# Side-chain changes in a minibinder against a BLUF domain-containing protein

The target, a BLUF domain-containing protein from Flavobacteriaceae: MYSIIYRSVAVPNFSKFDIYQMLSKARSFNNDNDITGCLLYHNNEFVQLLEGEKEKINSLFDNIKKDKRHEKIQTLDEMEISERIFIDWDMAYHDFSDNTSVPHEKMRQIDAIFDKSSAFTKPSRLSMDFFKNVNQILFKKS

The starting binder, 66 residues long: SEIIVIVEQPTPNDIFITVTIGGVTYHFFFFRRPRPPEQRDEEMTIVPLVKDPVTGRVHDVEITVR

A model of the two together, with the target as the first chain:
């Protein structure tokens, strides 16, 4: 099984409607192709993890690269994986927009990933550990 | 600031959360994979993080859905 993590920059005038439309198409494709993932939005930047069969992931990523709602797309990590992080989710979307520093362990981890996004030139194992933490933050067993 | 939370589930597996705090509105979309029949009544807790732009504080917003 394969995983890809990428970052990109949202275009000006990106709206809630744009996010919803993009996610609705992603949900349908992901469900039909056994893809799971998480999309994060922070200060006009996206970071996304996608999990599934390599050929399906690559096909989806080729379409993602053509999407005009974002630009400056960079692959942060690609790897063979033995298990999914977001096994229950065709897509989970979280907005982490935060323009000021306030101490919070979970937010500090998120800020560290996004603060380095403009300098990312190669895959980083920290990206996978980050998404494992995001999954633990977002989803509690009740 | 007051936190206002709206939870919508237009289908059992589409969970939309809106959080308004300090005049800012955050949107969260969770598209769950269909669960086996034996799991359909199980609850889960989703915890969006939001920042109050007035105070600068980050809040964990716990939401339980079925």
């Amino acid at each position: 099984m394969y995983s890809i993590i990428y970052r990109s920059v949202a275009v000006p005038n990106f709206s809630k409607f744009d996010i919803y439309q993009m996610l609705s198409k992603a949900r349908s494709f992901n469900n039909d192709n056994d893809i799971t993932g998480c999309l994060l939005y922070h200060n006009n930047e996206f970071v996304q993890l996608l999990e599934g069969e390599k050929e399906k992931i690559n096909s989806l990523f080729d379409n993602i690269k053509k999407d005009k709602r974002h630009e400056k797309i960079q692959t942060l990590d690609e790897m063979e994986i033995s298990e999914r992080i977001f096994i229950d989710w065709d897509m989970a979307y979280h907005d982490f927009s935060d323009n000021t520093s306030v101490p919070h362990e979970k937010m500090r981890q998120i800020d560290a990933i996004f603060d380095k996004s403009s300098a990312f030139t190669k895959p980083s194992r920290l990206s996978m550990d980050f998404f494992k933490n995001v999954n633990q933050i977002l989803f509690k067993k009740s | 600031s007051e936190i206002i939370v709206i939870v919508e589930q237009p289908t059992p597996n589409d969970i939309f959360i809106t959080v308004t705090i300090g005049g800012v509105t955050y949107h969260f979309f969770f598209f769950r994979r269909p669960r086996p029949p034996e799991q359909r009544d199980e609850e889960m807790t989703i915890v969006p993080l939001v920042k109050d732009p007035v105070t600068g504080r980050v809040h964990d917003v716990e939401i339980t859905v079925r």

At the site, the binder's third strand makes backbone hydrogen bonds with the target strand running from Asp90 to Asp95. Nearby lie the target's Trp89, in a loop, and a helix bearing Lys16, Tyr20, Leu23 and Arg27. Later binder strands reach the target's loop around Asp98 and its C-terminal region around Phe139. All structures and outcomes here are computed predictions rather than measurements, and real binding may differ.

## Met44 to Trp and Pro48 to Tyr

Binder Met44 rests against target Trp89, while binder Pro48 grazes target His94. What happens when they become Trp and Tyr?

Predicted affinity falls. Trp44 meets target Asp88 and Lys141 instead of Trp89, Tyr48 remains peripheral, and binder Leu49 loses its backbone hydrogen bond to target His94. The larger rings may unsettle this stretch, though either could be responsible.

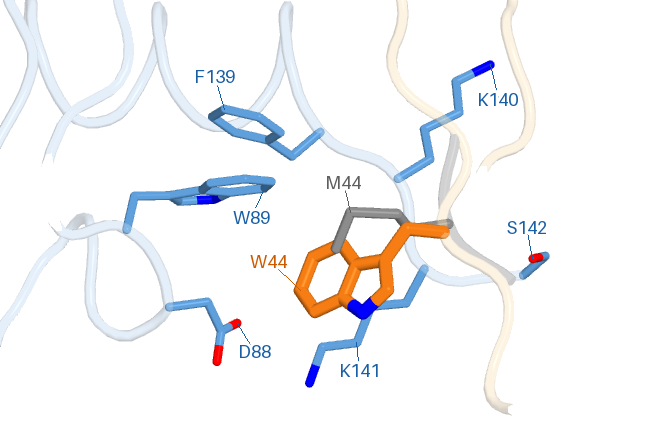
Met44 to Trp, with the old side chain gray, the new one orange, and target residues including Asp88, Trp89 and Lys141 blue. Throughout, dashed lines are the polar contacts of just the one model drawn; the text goes by what most predictions agree on, which may be fewer bonds.

## Arg33 to Phe

Binder Arg33 forms a salt bridge with target Asp34, hydrogen-bonds to the Ile87 backbone and touches Thr36, Asp88, Trp89 and Asp90. How does Phe fare here?

The change is predicted to be deleterious. Phe33 keeps a backbone hydrogen bond with target Asp88 and still touches Asp90, but the salt bridge and the Ile87 bond disappear. This largely acidic patch probably prefers a positive hydrogen-bond donor.

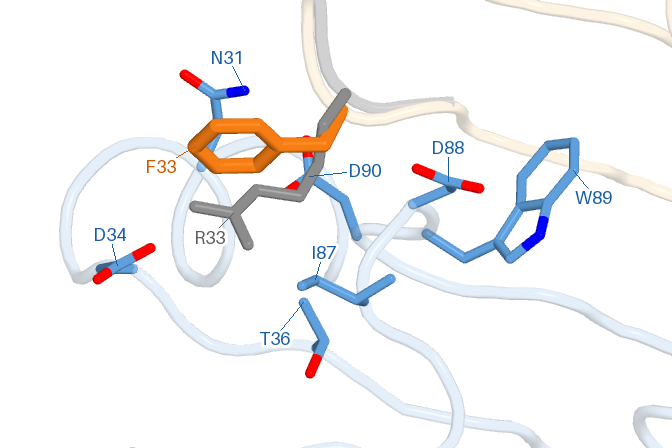
Arg33 to Phe beside target Asp34, Ile87, Asp88 and Asp90.

## His27 to Val and Phe31 to Arg

Binder His27 touches target Lys16, and binder Phe31 lies against target Leu23 and Arg27. What follows from substituting Val and Arg, respectively?

The pair is predicted to be severely damaging. The mutant cannot be placed reliably on the target, so its contacts are unknown. Putting a positive charge near target Arg27 is one plausible cost.

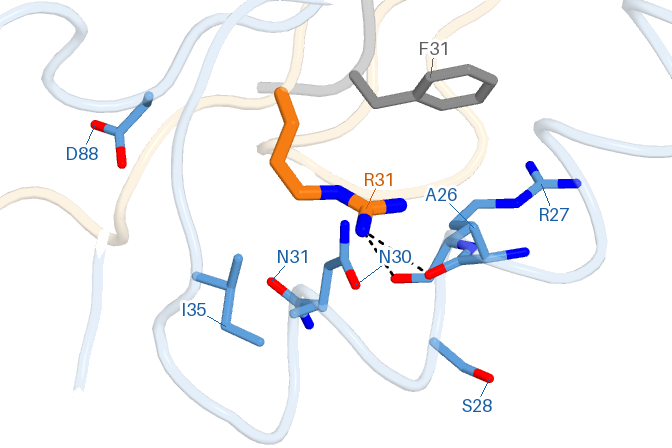
Phe31 to Arg, with target Arg27, Asn31 and Asp88.

## Asp14 to Phe and Met44 to Tyr

Binder Asp14 makes a salt bridge with target Arg27, and binder Met44 contacts target Trp89. What do Phe14 and Tyr44 do to the complex?

They lower predicted affinity. The binder sits differently, with Phe14 against target Arg27 and Tyr44 against target Met91. Losing the charge pair or the methionine's contact could matter, but the shift makes the cause hard to assign.

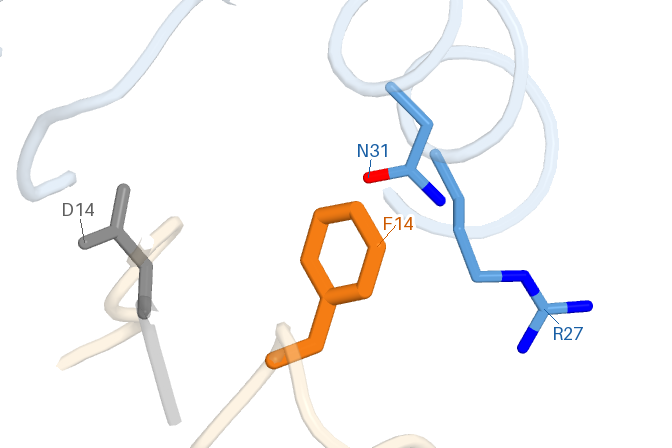
Asp14 to Phe near target Arg27 and Asn31, with the old binder laid onto the new pose.

## Phe31 to Glu and Glu62 to Arg

Binder Phe31 covers target Leu23 and Arg27, while binder Glu62 pairs with target Lys140. Suppose the ring becomes Glu and the acid becomes Arg: what is expected?

Predicted affinity falls steeply, and no dependable arrangement of the complex emerges. Glu31 would bring a charge against the target's leucine, and Arg62 would face a like charge. Either or both may contribute.

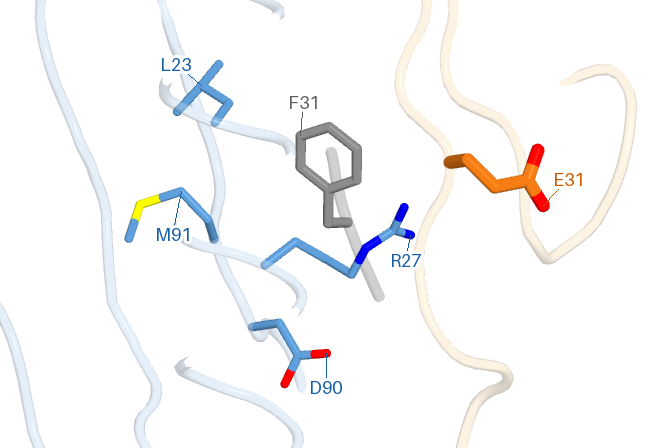
Phe31 to Glu near target Leu23 and Arg27, with the mutant laid onto the earlier design's pose.

## Arg32 to Trp and Glu43 to Gln

Binder Arg32 lies along target Trp89, and binder Glu43 only brushes target Ser142. How does a mutant with Trp32 and Gln43 compare?

These changes are predicted to be neutral and are not kept. Trp32 touches target Trp89 and Asp88, while Gln43 has no lasting contact. An indole ring and arginine's long chain may offer the target similarly useful surfaces.

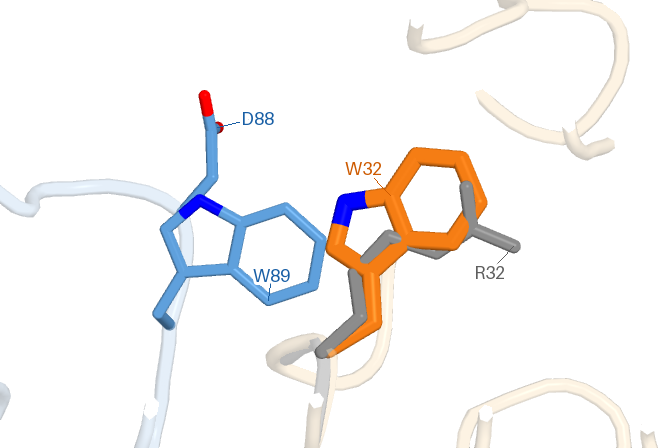
Arg32 to Trp next to target Asp88 and Trp89.

## Phe29 to His and Met44 to Glu

Binder Phe29 nestles among target Ile19, Tyr20, Leu23 and Tyr93, and binder Met44 meets target Trp89. What is the effect of His29 with Glu44?

The combination is predicted to be strongly deleterious, leaving the binder's placement uncertain. Both changes put polar groups against largely hydrophobic surfaces, where shedding water probably costs more than it returns.

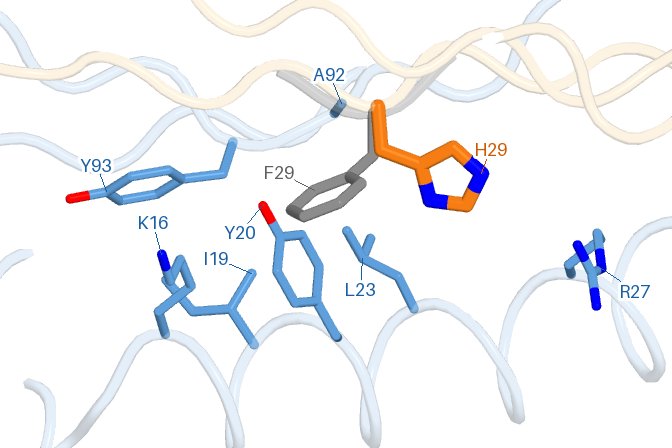
Phe29 to His, with target Ile19, Tyr20, Leu23 and Tyr93.

## Phe31 to Arg

Binder Phe31, the neighbor of target Leu23 and Arg27, now becomes Arg with no accompanying change. What does it do alone?

It is predicted to be damaging. Backbone bonds to target Asp90 and Met91 survive, but Arg31 loses the Leu23 contact and sits near the like charge of target Arg27, which probably explains the decline. The larger loss when binder His27 also becomes Val suggests that Val27 adds harm in that pairing.

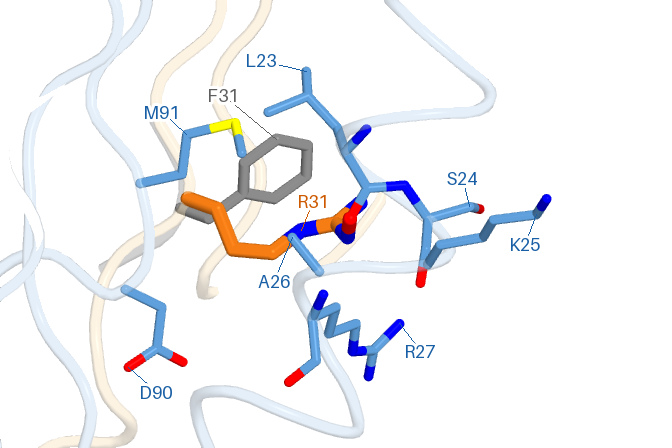
Phe31 to Arg amid target Leu23, Arg27, Asp90 and Met91.

## Phe28 to Lys and Phe30 to Tyr

Binder Phe28 contacts target His94 and Asp95, and binder Phe30 fits against target Trp89, Ala92 and Phe139. How do Lys28 and Tyr30 perform?

A large drop in predicted affinity results, with no trustworthy bound structure. Tyrosine's hydroxyl may suit the hydrophobic cluster poorly, and lysine removes a broad ring surface, but this mutant cannot separate the two effects.

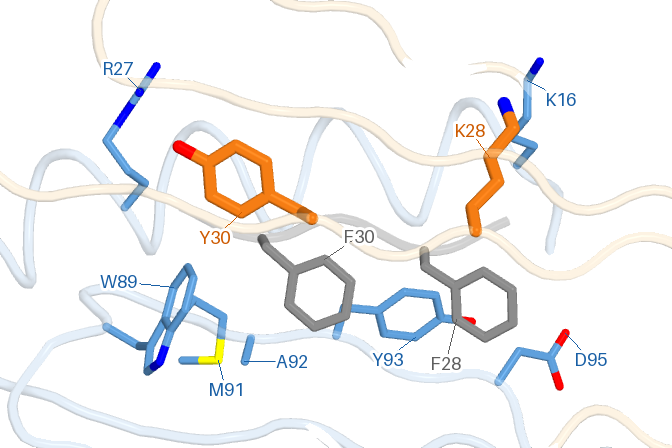
Phe28 to Lys and Phe30 to Tyr near target Trp89, Ala92 and Asp95, with the mutant laid onto the earlier design's pose.

## Lys51 to Met

Binder Lys51 forms a salt bridge with target Asp98 and hydrogen-bonds to Thr100. What comes of exchanging it for Met?

Predicted affinity rises, and this mutant replaces the starting binder as the working design. Met51 leans on target Asn99, while binder Tyr26 and Glu62 gain close contact with target Ser97 and Lys140, respectively. Since polar bonds are lost, the contacts do not readily explain the gain.

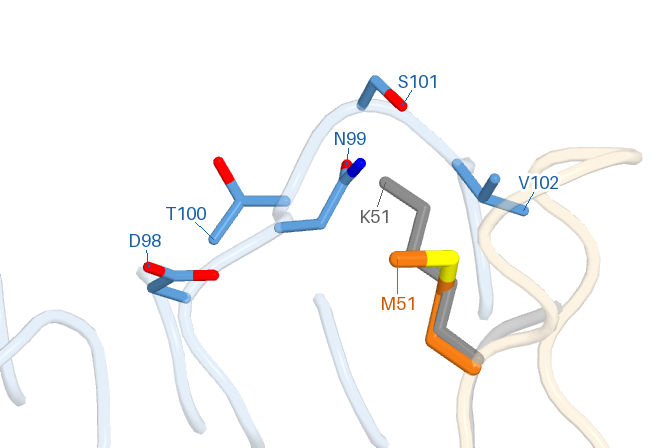
Lys51 to Met by target Asp98, Asn99 and Thr100.

## Phe29 to Tyr and Val58 to His

In the working design, Phe29 touches target Tyr20, Leu23 and Tyr93, and Val58 touches target His104 and Met107. Where do Tyr29 and His58 leave the binder?

The pair is predicted to be tolerated, without an advantage, and is not kept. Both retain those neighbors, and His58 adds a hydrogen bond to target Asp98. Contacts lost elsewhere, with target Lys16, Ser97 and Lys106, may offset it.

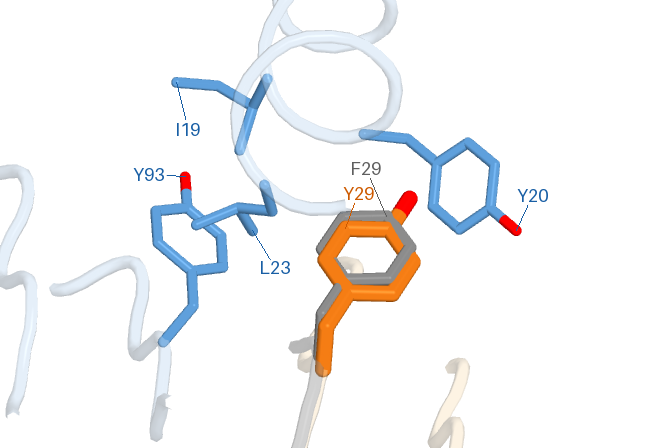
Phe29 to Tyr among target Ile19, Tyr20, Leu23 and Tyr93.

## Leu49 to Ile and Met51 to Arg

Binder Leu49 sits against target Phe96, Lys106 and Ile137, its backbone bonded to His94. Binder Met51 touches target Asn99. What if they become Ile and Arg?

This is predicted to be advantageous, and both changes enter the working design. Ile49 keeps the leucine's contacts except Phe96, while Arg51 forms salt bridges with target Asp98 and Asp111 and touches Met107. Arginine's reach toward these acids is a plausible reason, although Ile49 may contribute.

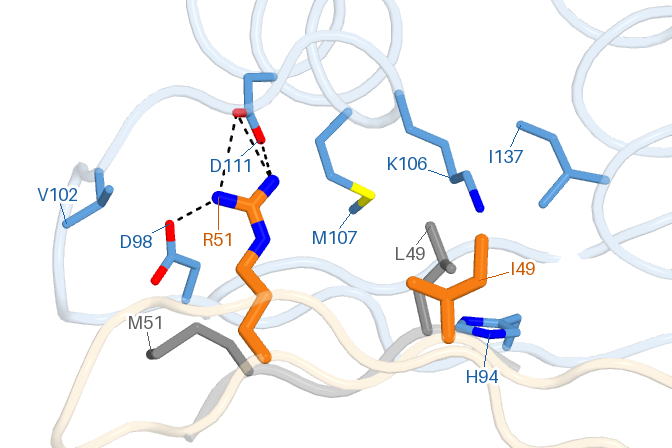
Leu49 to Ile and Met51 to Arg, with target His94, Asp98, Lys106, Asp111 and Ile137.

## Phe29 to Val and Ile49 to Ala

Binder Phe29 lies among target Tyr20, Leu23 and Tyr93, and binder Ile49 meets target Lys106 and Ile137. How does the interface respond to Val29 and Ala49?

Predicted affinity falls sharply. Val29 keeps the same neighbors with a smaller surface, Ala49 hardly reaches the target, and binder Ile15 and Phe16 lose their contacts. The shorter side chains probably leave hydrophobic space underfilled.

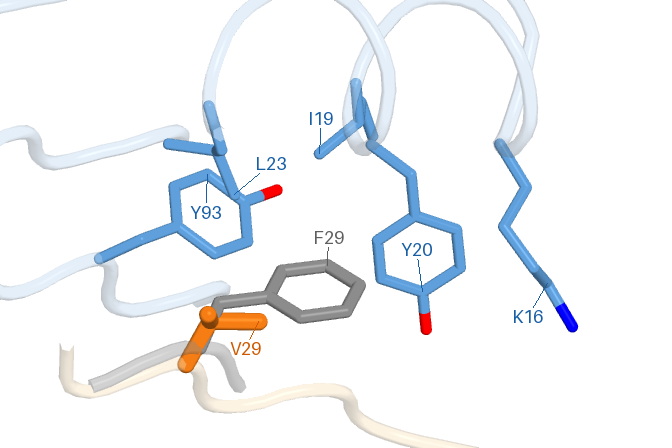
Phe29 to Val facing target Tyr20, Leu23 and Tyr93.

## Ile15 to Leu and Arg51 to Val

Binder Ile15 touches target Trp89, while binder Arg51 pairs with target Asp98 and Asp111. What is the result of Leu15 with Val51?

Together they are predicted to be deleterious. Leu15 has no persistent target contact, and Val51 touches target Thr100 and Met107 but cannot form salt bridges. Altered shape at position 15, or lost reach and charge at 51, could account for it.

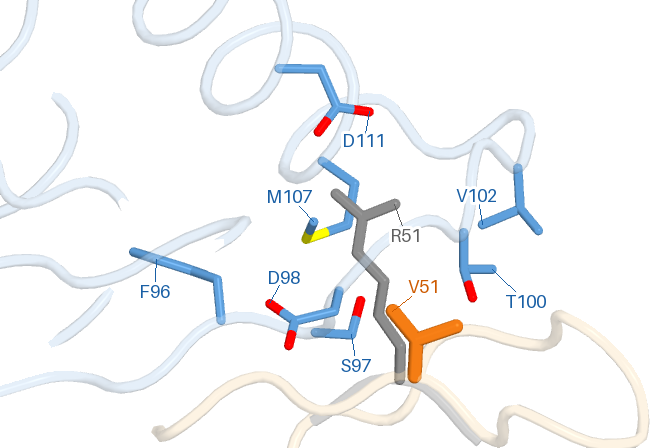
Arg51 to Val near target Asp98, Thr100, Met107 and Asp111.

## Tyr26 to Arg and Val47 to Thr

Binder Tyr26 skims target Asp95 and Ser97. Binder Val47 touches target Leu138 and Lys140, with a backbone bond to Leu138. How do Arg26 and Thr47 compare?

The changes are predicted to be beneficial, and both join the working design. Arg26 lies against target Asp95 and hydrogen-bonds to the Ser97 backbone, while Thr47 keeps only the backbone bond. A positive group by this acidic stretch may help, though neither change is tested alone. The gain comes despite binder Thr45 releasing target Lys140 and binder Arg51 losing target Asp111.

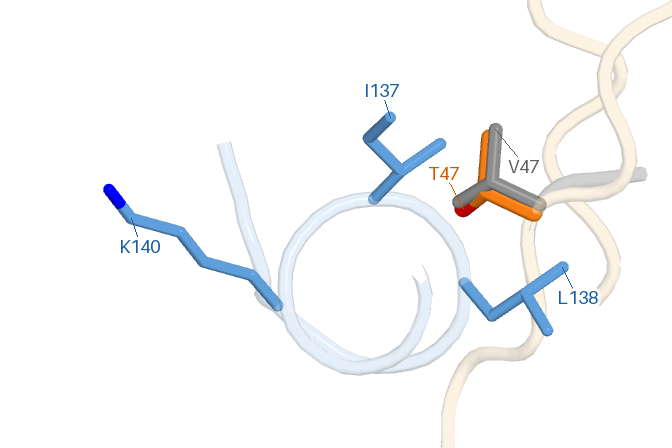
Val47 to Thr alongside target Ile137, Leu138 and Lys140.

## Thr45 to Ile

Binder Thr45 now makes only glancing contact with target Leu138 and Phe139. What does Ile do in its place?

Predicted affinity holds about level, so Thr45 stays. Ile45 restores the backbone bond with target Lys140 and touches Ser142, and binder Glu42 pairs with target Lys141. These contacts may be worth little because chain ends are often mobile.

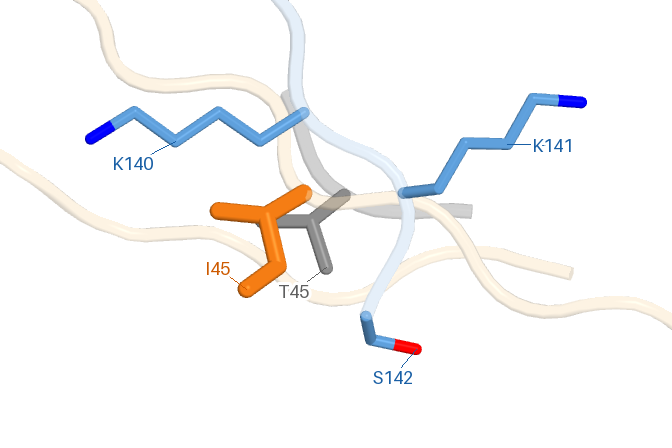
Thr45 to Ile beside target Lys140, Lys141 and Ser142.

## Ile15 to Lys and Phe16 to Tyr

Binder Ile15 and Phe16 rest on target Trp89 and Tyr20, respectively. What happens with Lys15 and Tyr16?

The pair is predicted to be highly damaging. Neither new residue stays in contact with the target. Uncovering those aromatic side chains probably outweighs the contacts gained near the target's C terminus, though each change's share is unknown.

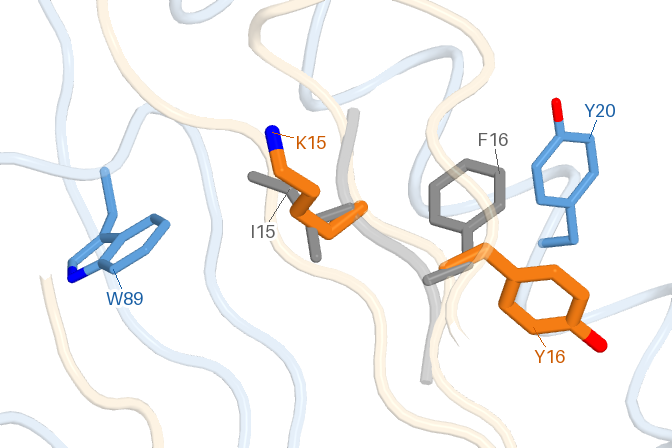
Ile15 to Lys and Phe16 to Tyr, with target Tyr20 and Trp89.

## Arg57 to Glu and His59 to Tyr

Binder Arg57 and His59, in the sixth strand, have no regular partner on the target. What follows when they become Glu and Tyr?

The changes are predicted to be neutral and are not kept. Neither replacement engages the target, which likely explains why even a charge reversal matters little.

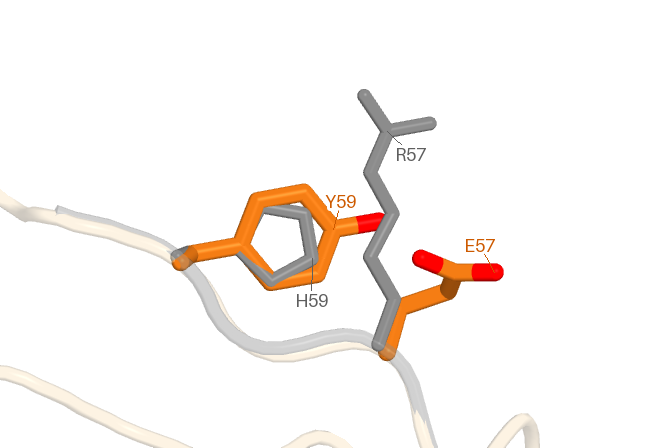
Arg57 to Glu and His59 to Tyr, with no target residue close enough to be drawn.

## The final design and what the target favors

The best design overall carries Tyr26 to Arg, Val47 to Thr, Leu49 to Ile and Lys51 to Arg. Its predicted affinity is far above that of the starting binder, and its interface is modelled with confidence.

Its sequence is: SEIIVIVEQPTPNDIFITVTIGGVTRHFFFFRRPRPPEQRDEEMTITPIVRDPVTGRVHDVEITVR

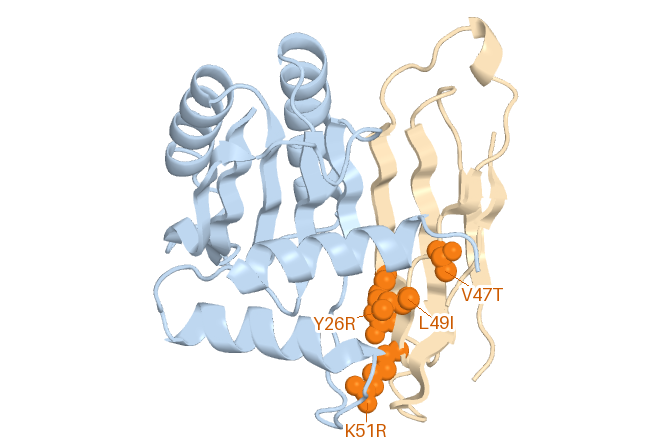
The whole final complex, with the target pale blue, the binder pale orange and the side chains that differ from the start as orange spheres.

The predictions favor a binder strand that pairs with the target backbone at Asp90, Met91 and Tyr93 and carries aromatic side chains. Binder Phe29 and Phe31 cover the target helix around Leu23, binder Phe30 meets target Trp89 and Phe139, and binder Phe28 lies over target His94. Tyr appears acceptable at position 29. Around this core, the favored designs keep hydrophobic binder residues: Ile15 and Met44 on target Trp89, Phe16 on target Tyr20, and Ile49 on target Ile137.

At the edges, the predictions favor complementary charge. Binder Arg33 by target Asp34 has the most direct support. Binder Arg26 by target Asp95, Arg51 by target Asp98 and Asp14 by target Arg27 fit the pattern, though their evidence comes from paired changes. Charge is not the whole story at position 51, where Met is predicted to outperform Lys.

The predictions argue against charged residues at binder position 31 and, from paired changes, against shrinking the core, making it much more polar, or placing bulky rings at position 44. The substitutions tried at binder positions 32, 43, 45 and 57 to 59 make little predicted difference, even where they add contacts.